The target is a bacterial AraC-type arabinose-binding/dimerisation domain-containing protein.

Target sequence: MQTASIFQNVTFQDKKPKMDLLLETNGSKEYRLAFAEGQYLKEHTTAASIIVEIVEGNIDFGVNGSKISLTKGMLVTLEPNVPHDLFAITQSIVRLSIHKKD

Starting nanobody, numbered sequentially like the target: QVQLVESGGGLVQAGGSLRLSCAASGRISDNYAMAWFRQAPGKEREFVAAVDYDGDTEYADSVKGRFTISRDNAKNTVFLQMNSLKPEDTAVYYCAAVFHFGVARDLDLAAYWGQGTQVTVSS

The predicted pose of the binder on its target:
């Protein structure tokens, strides 16, 4: 049994949101992204299916040329290779769940 | 669409040096880290080194002090200088692009992979 705390030992960095691995299972990896207010994770893709959860704060989540404001408790799922970006309106904690391929 | 092409592999005697290059076609945004992985016969692909857009680097313990990663952002090229090569460095070396330096070790998050270049170190 593995455990982790999404709120303990959170650190922030100047340019990019801080990204830390919290847990890994046979089927998934669970990352924390810690955004200082105004930090921007520029448009990118991942090769895996993902779930993005806003644990705290407020993120403008960009996909398909649109922005969606996400706040505490909101989740988004994306298929592989879908371009997206994240902008922190306020200081935010985001959980990124990565689904491993078979 | 980005394609990564490795070059510079070959056969070298133990103690020798090689320099690998990885050229990217197309633009990679500056949040991406560039990384090298390697895979020896019968083993899993393993992390070697990574460099972010601003020049920060990370290395696997097994290569620290012998390998140096660098990038030329103007030419969209990343390099791996391999010195003091050992037979255990024999592998196919792969270039990869990962969207964040903090997860550059995570091969599941690589958005782009090269085809690989063989490095063989003879005793």
């Amino acid at each position: 049994m593995q455990t982790a705390s999404i709120f303990q030992n959170v650190t922030f960095q100047d340019k990019k949101p801080k990204m830390d691995l919290l847990l890994e299972t046979n089927g998934s990896k669970e990352y924390r992204l810690a955004f200082a207010e105004g930090q921007y994770l520029k448009e990118h893709t991942t090769a895996a299916s993902i779930i993005v959860e806003i644990v705290e704060g407020n993120i403008d989540f960009g996909v398909n040329g649109s922005k969606i404001s996400l706040t505490k408790g909101m989740l988004v799922t994306l298929e592989p290779n879908v371009p997206h970006d994240l902008f922190a309106i306020t200081q935010s904690i985001v959980r990124l769940s990565i689904h491993k391929k078979d | 669409q980005v394609q990564l092409v490795e070059s510079g592999g070959g056969l070298v005697q133990a103690g020798g040096s090689l320099r690998l290059s990885c050229a990217a076609s197309g633009r990679i945004s500056d949040n991406y880290a560039m990384a090298w992985f390697r895979q020896a016969p019968g083993k899993e692909r393993e992390f070697v080194a990574a460099v972010d857009y601003d020049g920060d680097t990370e290395y696997a313990d097994s290569v620290k002090g012998r390998f140096t990663i660098s990038r030329d952002n103007a030419k969209n090229t990343v390099f791996l200088q391999m010195n003091s090569l050992k037979p255990e460095d024999t592998a196919v070396y792969y270039c990869a692009a990962v969207f964040h330096f903090g997860v550059a070790r995570d091969l599941d998050l690589a958005a782009y992979w090269g085809q690989g270049t063989q490095v063989t170190v003879s005793s």

Every structure and binding effect described here is predicted by computation, not measured.

## Trial 1

With the starting nanobody as the reference, is a variant with Asp52 to Glu and Ala111 to Asn worth synthesizing for tighter binding?

Result: No, it is predicted to bind far worse. Asp52 (CDR2) only grazes target Lys16, and Ala111 (CDR3) only grazes target Thr45. Larger side chains may crowd these spots, but the variant has no reliable pose to show which matters.

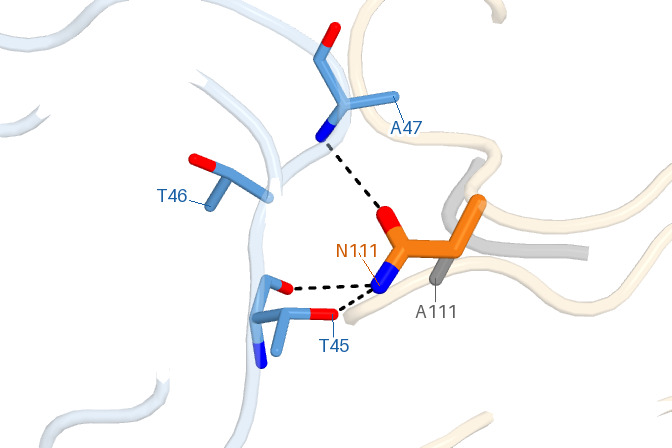
Ala111 to Asn near target Thr45, Thr46 and Ala47, with the old side chain gray, the new one orange and target residues blue. The close-ups each come from a single predicted structure, whose polar contacts are dashed; the text counts only contacts that most of the models share.

## Trial 2

Is predicted binding up, down or flat after Ser29 to Asn, Gly102 to Asp and Asp106 to Asn?

Result: Up. In CDR1, Ser29 merely brushes target Glu43, whereas Asn29 hydrogen-bonds to its backbone and rests against target Lys42. In CDR3, Gly102 hardly meets the target, but Asp102 forms a salt bridge with its Lys18, packs against Met19, and hydrogen-bonds to Gln13 and the Met19 backbone. Asn106 trades a salt bridge with target Lys29 for a hydrogen bond and keeps its bond to target Tyr31. The credit cannot be divided, and all three mutations enter the reference.

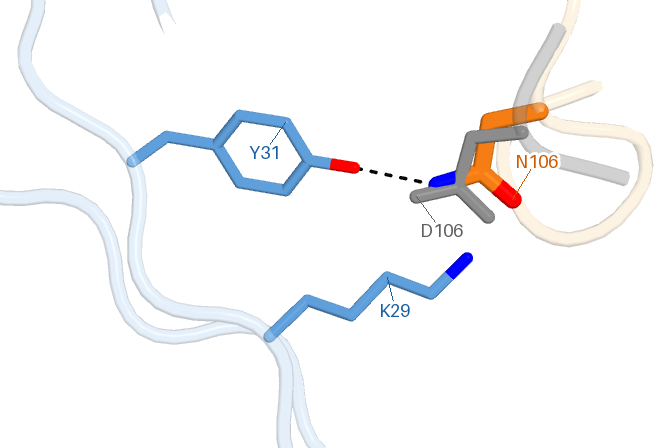
Asp106 to Asn beside target Lys29 and Tyr31.

## Trial 3

Do Asn29 to His, Asp52 to Asn and Asp102 to His make the nanobody bind better?

Result: No, predicted binding is far worse, and no dependable pose emerges. The mutations remove the acid that pairs with target Lys18, neutralize another near target Lys16, and put a ring beside target Glu43. Any of these could contribute.

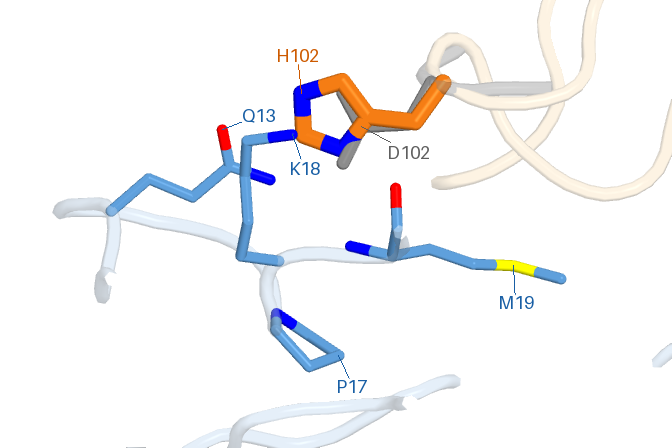
Asp102 to His, overlaid on the reference pose, near target Gln13, Pro17, Lys18 and Met19.

## Trial 4

How does a variant with Tyr32 to Trp and Asp102 to Glu compare with the reference?

Result: It is predicted to underperform. Trp32 (CDR1) still lies against target His44 but, lacking tyrosine's hydroxyl, loses the hydrogen bond to the target's Thr45 backbone. The longer Glu102 keeps the salt bridge to target Lys18 but gives up the Gln13 bond and Met19 packing. Binder Leu109 also leaves target Tyr31. Similar chemistry with a different shape seems to fit less well, though neither mutation is tested alone.

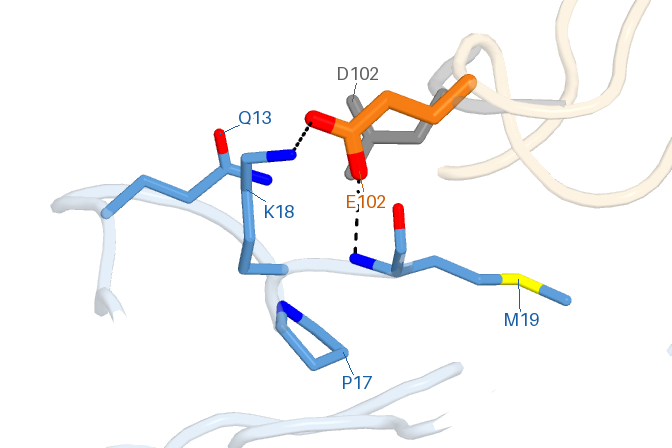
Asp102 to Glu near target Gln13, Pro17, Lys18 and Met19.

## Trial 5

Do Val103 to Ala and Leu109 to Ala improve binding to the target?

Result: Yes, by prediction. Ala103 retains valine's packing against target Met19 and Tyr31, while Ala109 largely gives up leucine's contacts with target Tyr31 and Ile98. Binder Asp102 loses its bond to target Gln13. In exchange, binder Phe99 reaches target Leu96 and Ile98, and binder Asp108 gains a backbone hydrogen bond with target Ala48. Removing bulk may let CDR3 settle closer. Both alanines are carried forward.

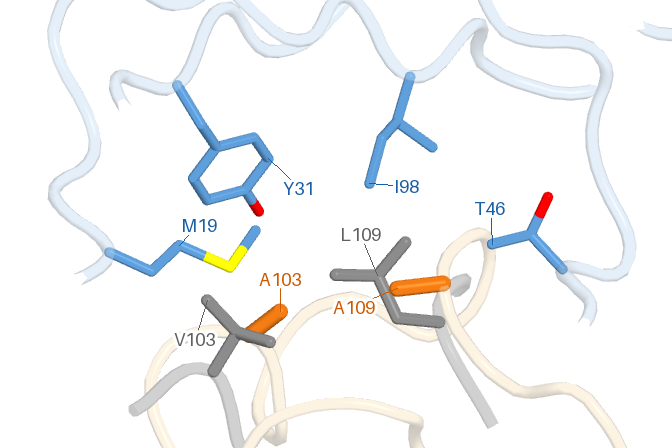
Leu109 to Ala and Val103 to Ala near target Met19, Tyr31, Thr46 and Ile98.

## Trial 6

Were the binder to carry Asn29 to Phe, Asp52 to Arg and Phe99 to Tyr, how would it fare?

Result: Likely far worse than the reference, with no trustworthy pose predicted. Phe29 has no side-chain group to bond to target Glu43, Arg52 brings positive charge near target Lys16, and Tyr99 adds a hydroxyl to a largely hydrophobic site. Each is a plausible cost.

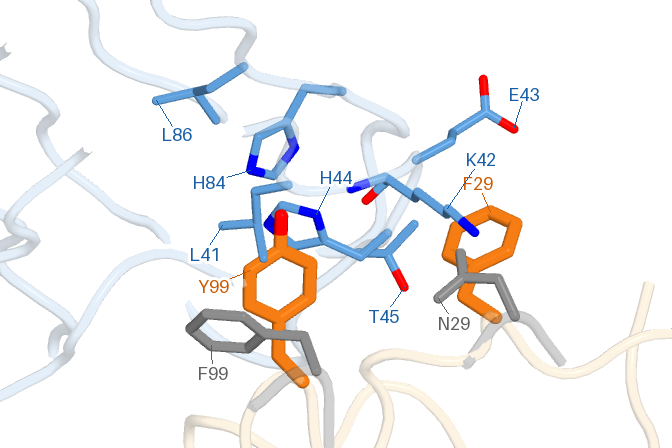
Phe99 to Tyr and Asn29 to Phe, overlaid on the reference pose, near target Leu41, Lys42, Glu43, His44 and Thr45.

## Trial 7

Is the Phe99 to Leu variant worth synthesizing for tighter binding?

Result: No, it is expected to bind far worse. Phe99, in CDR3, sits among target Met19, Leu41, His44, Thr46, Leu96 and Ile98. Leucine no longer reaches Leu41, Leu96 or Ile98, and binder Asp108 loses its backbone bond with target Ala48. Hydrophobicity alone seems insufficient: the site appears to need the ring's size and shape.

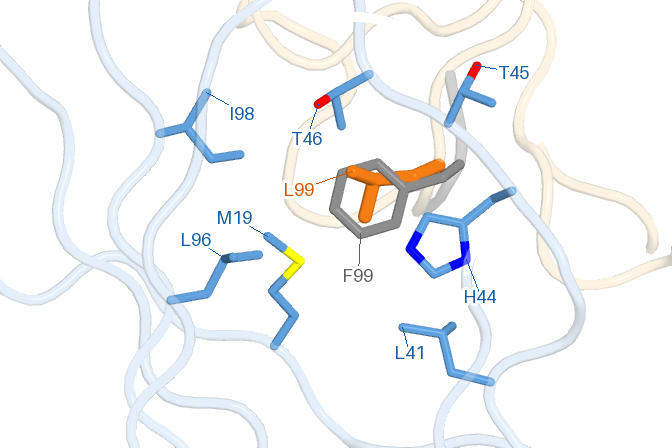
Phe99 to Leu among target Met19, Leu41, His44, Thr46, Leu96 and Ile98.

## Trial 8

Up, down or flat: where does predicted binding go after Asn106 to Val?

Result: Sharply down. Valine still leans on target Lys29 but cannot hydrogen-bond to target Tyr31. Binder Asp108 also comes away from target Ala48, and binder Asp54 loses its salt bridge with target Lys15. New bonds from binder Asn31 and Asp52 to target Lys16 do not compensate. The bond to Tyr31, which both Asp and Asn make, may help hold CDR3 in place.

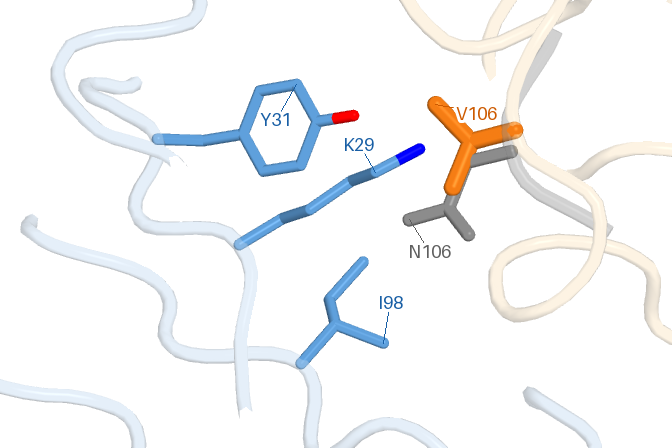
Asn106 to Val near target Lys29, Tyr31 and Ile98.

## Trial 9

Do Phe99 to Leu, Asp102 to Phe and Asp108 to Val make the nanobody bind better?

Result: No, it is predicted to bind far worse and finds no convincing pose. Leu99 is already costly alone. The other mutations remove acids near target Lys18 and Lys100, but their share of the loss is unknown.

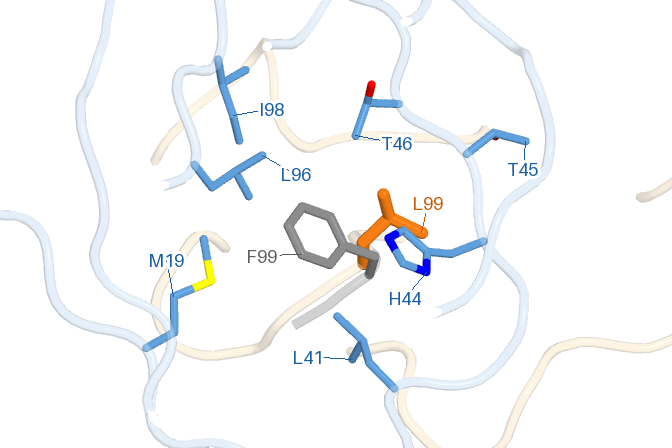
Phe99 to Leu, overlaid on the reference pose, among target Met19, Leu41, His44, Thr46, Leu96 and Ile98.

## Trial 10

How does a variant with Phe99 to Val and Ala103 to Arg measure up against the reference?

Result: It is predicted to underperform badly, and its placement on the target is uncertain. Valine probably fills the Phe99 site even less well than leucine. Arginine puts a long, charged chain where alanine nestles against target Met19 and Tyr31. Either could be responsible.

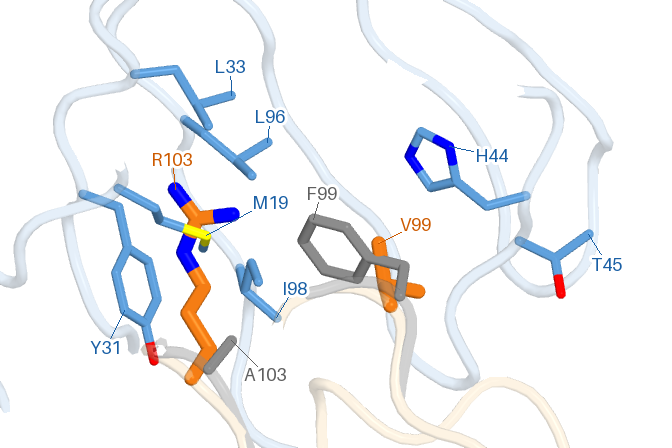
Phe99 to Val and Ala103 to Arg, overlaid on the reference pose, near target Met19, Tyr31, His44, Leu96 and Ile98.

## Trial 11

Does Asp30 to Gln improve binding to the target?

Result: No, it makes predicted binding worse. Asp30, in CDR1, forms a salt bridge with target Lys42, while neutral glutamine makes no lasting contact. The charge pair appears to be what this position contributes.

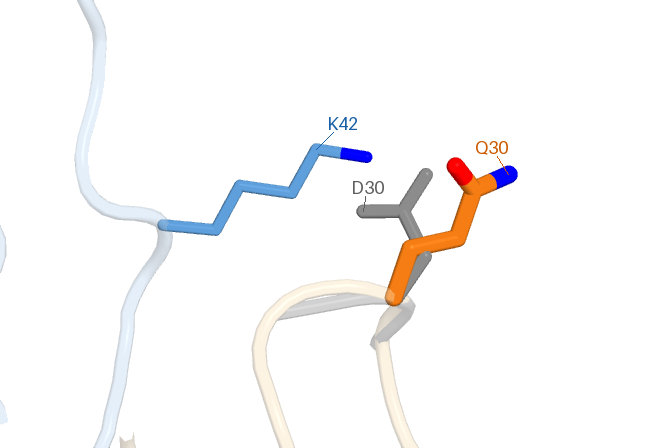
Asp30 to Gln beside target Lys42.

## Trial 12

Were the binder to carry Ala109 to Asn, how would it fare?

Result: Far worse than the reference, by prediction. Alanine only skims target Thr45, Thr46 and Ile98, whereas asparagine packs against and hydrogen-bonds to target Tyr31. Other binder residues gain bonds to target Gln13, Lys16 and Lys29. However, binder Asp108 loses its hold on target Ala48 and Lys101. The Ala48 backbone bond is also absent with Leu109, suggesting that a larger residue here props the loop away.

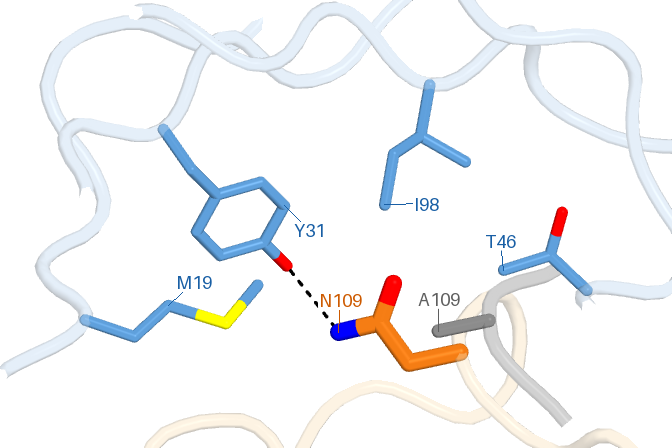
Ala109 to Asn near target Met19, Tyr31, Thr46 and Ile98.

## Trial 13

Is a variant with Asn29 to Gly, Asp54 to Gly and Asn106 to Arg worth synthesizing for tighter binding?

Result: No, predicted binding is far worse, with no credible pose. The glycines remove side chains that engage target Glu43 and Lys15, and may loosen CDR1 and CDR2. Arg106 would place like charge beside target Lys29. These effects cannot be separated.

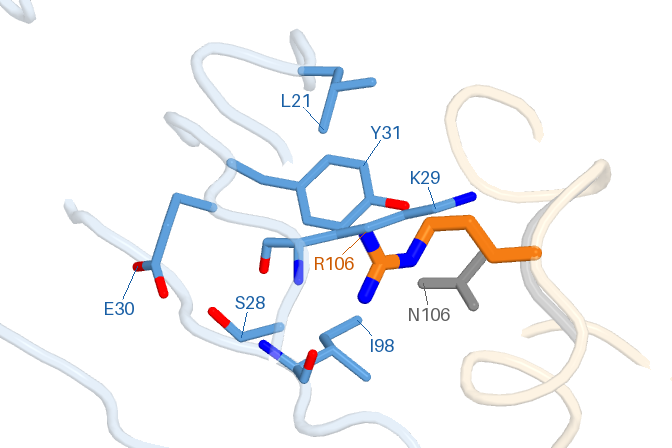
Asn106 to Arg, overlaid on the reference pose, near target Leu21, Lys29, Tyr31 and Ile98.

## Trial 14

Is predicted binding up, down or flat after Asn31 to Ser, Leu107 to Glu and Ala110 to Ile?

Result: Flat, so the reference stays. Asn31 (CDR1) packs against target Leu41 and Lys42 and bonds to the Lys42 backbone, while the shorter serine only brushes Lys42. In CDR3, Glu107 grazes the target where leucine made no stable contact, and Ile110 keeps alanine's backbone bond with target Ala47. Binder Asp52 gains a salt bridge to target Lys16 and binder Asp108 meets target His99, but binder Asp102 loses its bridge to target Lys18. Gains and losses may cancel.

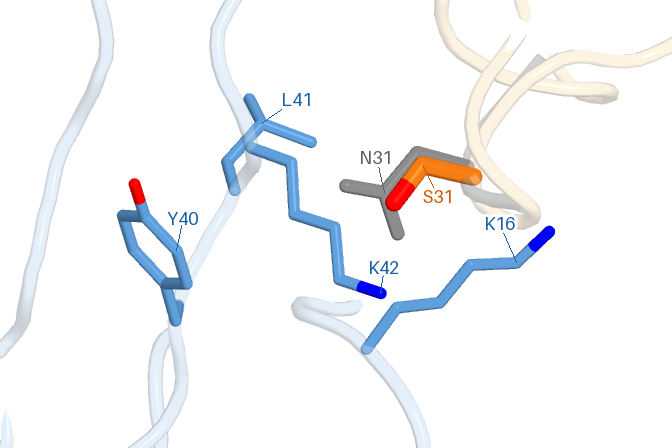
Asn31 to Ser near target Lys16, Tyr40, Leu41 and Lys42.

## Trial 15

Does Ala110 to Ile alone make the nanobody bind better?

Result: Yes, predicted binding goes up. Residue 110 still meets target Ala47 only through its backbone, but binder Asp108 gains its own backbone bond with Ala47 and packs against target His99. The effect seems indirect, perhaps because branched isoleucine favors an extended backbone. It also suggests that the other two mutations in trial 14 together offset a gain. Ile110 joins the reference.

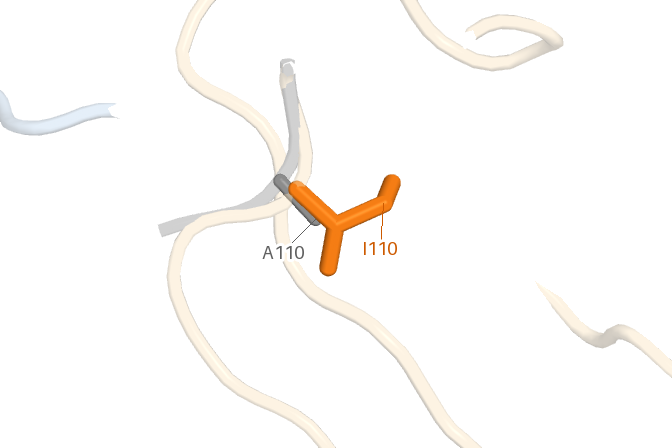
Ala110 to Ile, with no target residue close enough to be drawn.

## Trial 16

How does the Ala111 to Ser variant compare with the reference?

Result: It is predicted to roughly match it. Where alanine hardly reaches target Thr45, serine hydrogen-bonds to both its side chain and backbone. Binder Tyr32 loses its own bond to that backbone, so the exchange may simply break even. Ala111 stays.

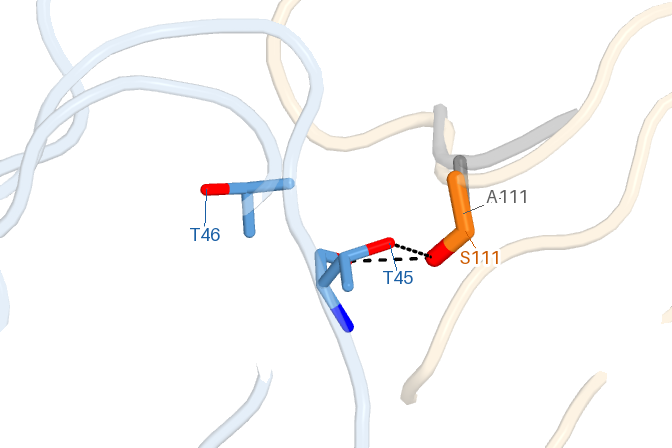
Ala111 to Ser beside target Thr45 and Thr46.

## What the target wants

The best design comes from trial 15 and is predicted to bind far better than the start, with a confidently modelled interface. It carries Asn29, Asp102, Ala103, Asn106, Ala109 and Ile110.

Final sequence: QVQLVESGGGLVQAGGSLRLSCAASGRINDNYAMAWFRQAPGKEREFVAAVDYDGDTEYADSVKGRFTISRDNAKNTVFLQMNSLKPEDTAVYYCAAVFHFDAARNLDAIAYWGQGTQVTVSS

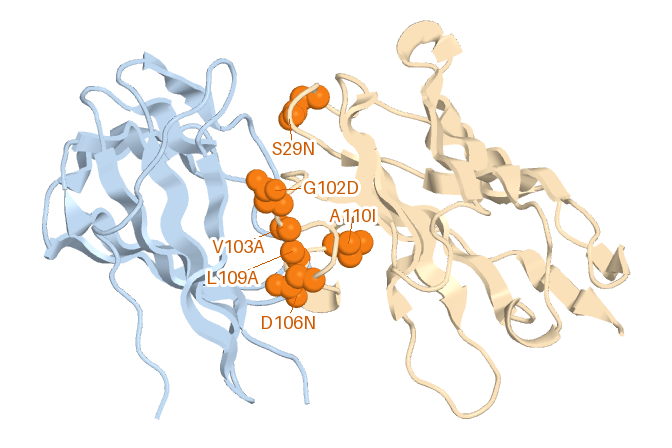
The final complex, with the target pale blue, the binder pale orange and side chains that differ from the start as orange spheres.

The predictions favor a CDR3 anchored by Phe99, filling the site lined by target Met19, Leu41, His44, Thr46, Leu96 and Ile98. Binder His100, Asp102 and Ala103 gather around target Met19, and position 106 suits a small hydrogen-bonding partner for target Tyr31. A small residue at 109 and isoleucine at 110 appear to help the backbones of binder residues 108 and 110 pair with target Ala47 and Ala48.

In CDR1, the predictions favor an acid at 30 for target Lys42, with Asn29, Asn31 and Tyr32 bonding to the backbone of target Glu43, Lys42 and Thr45, respectively. In CDR2, Asp54 pairs with target Lys15.

They argue against shrinking Phe99, neutralizing Asp30, making 106 hydrophobic or enlarging 109. Replacing Asp52 or adding positive charge near the target's lysines also looks risky, though both are tried only alongside other mutations.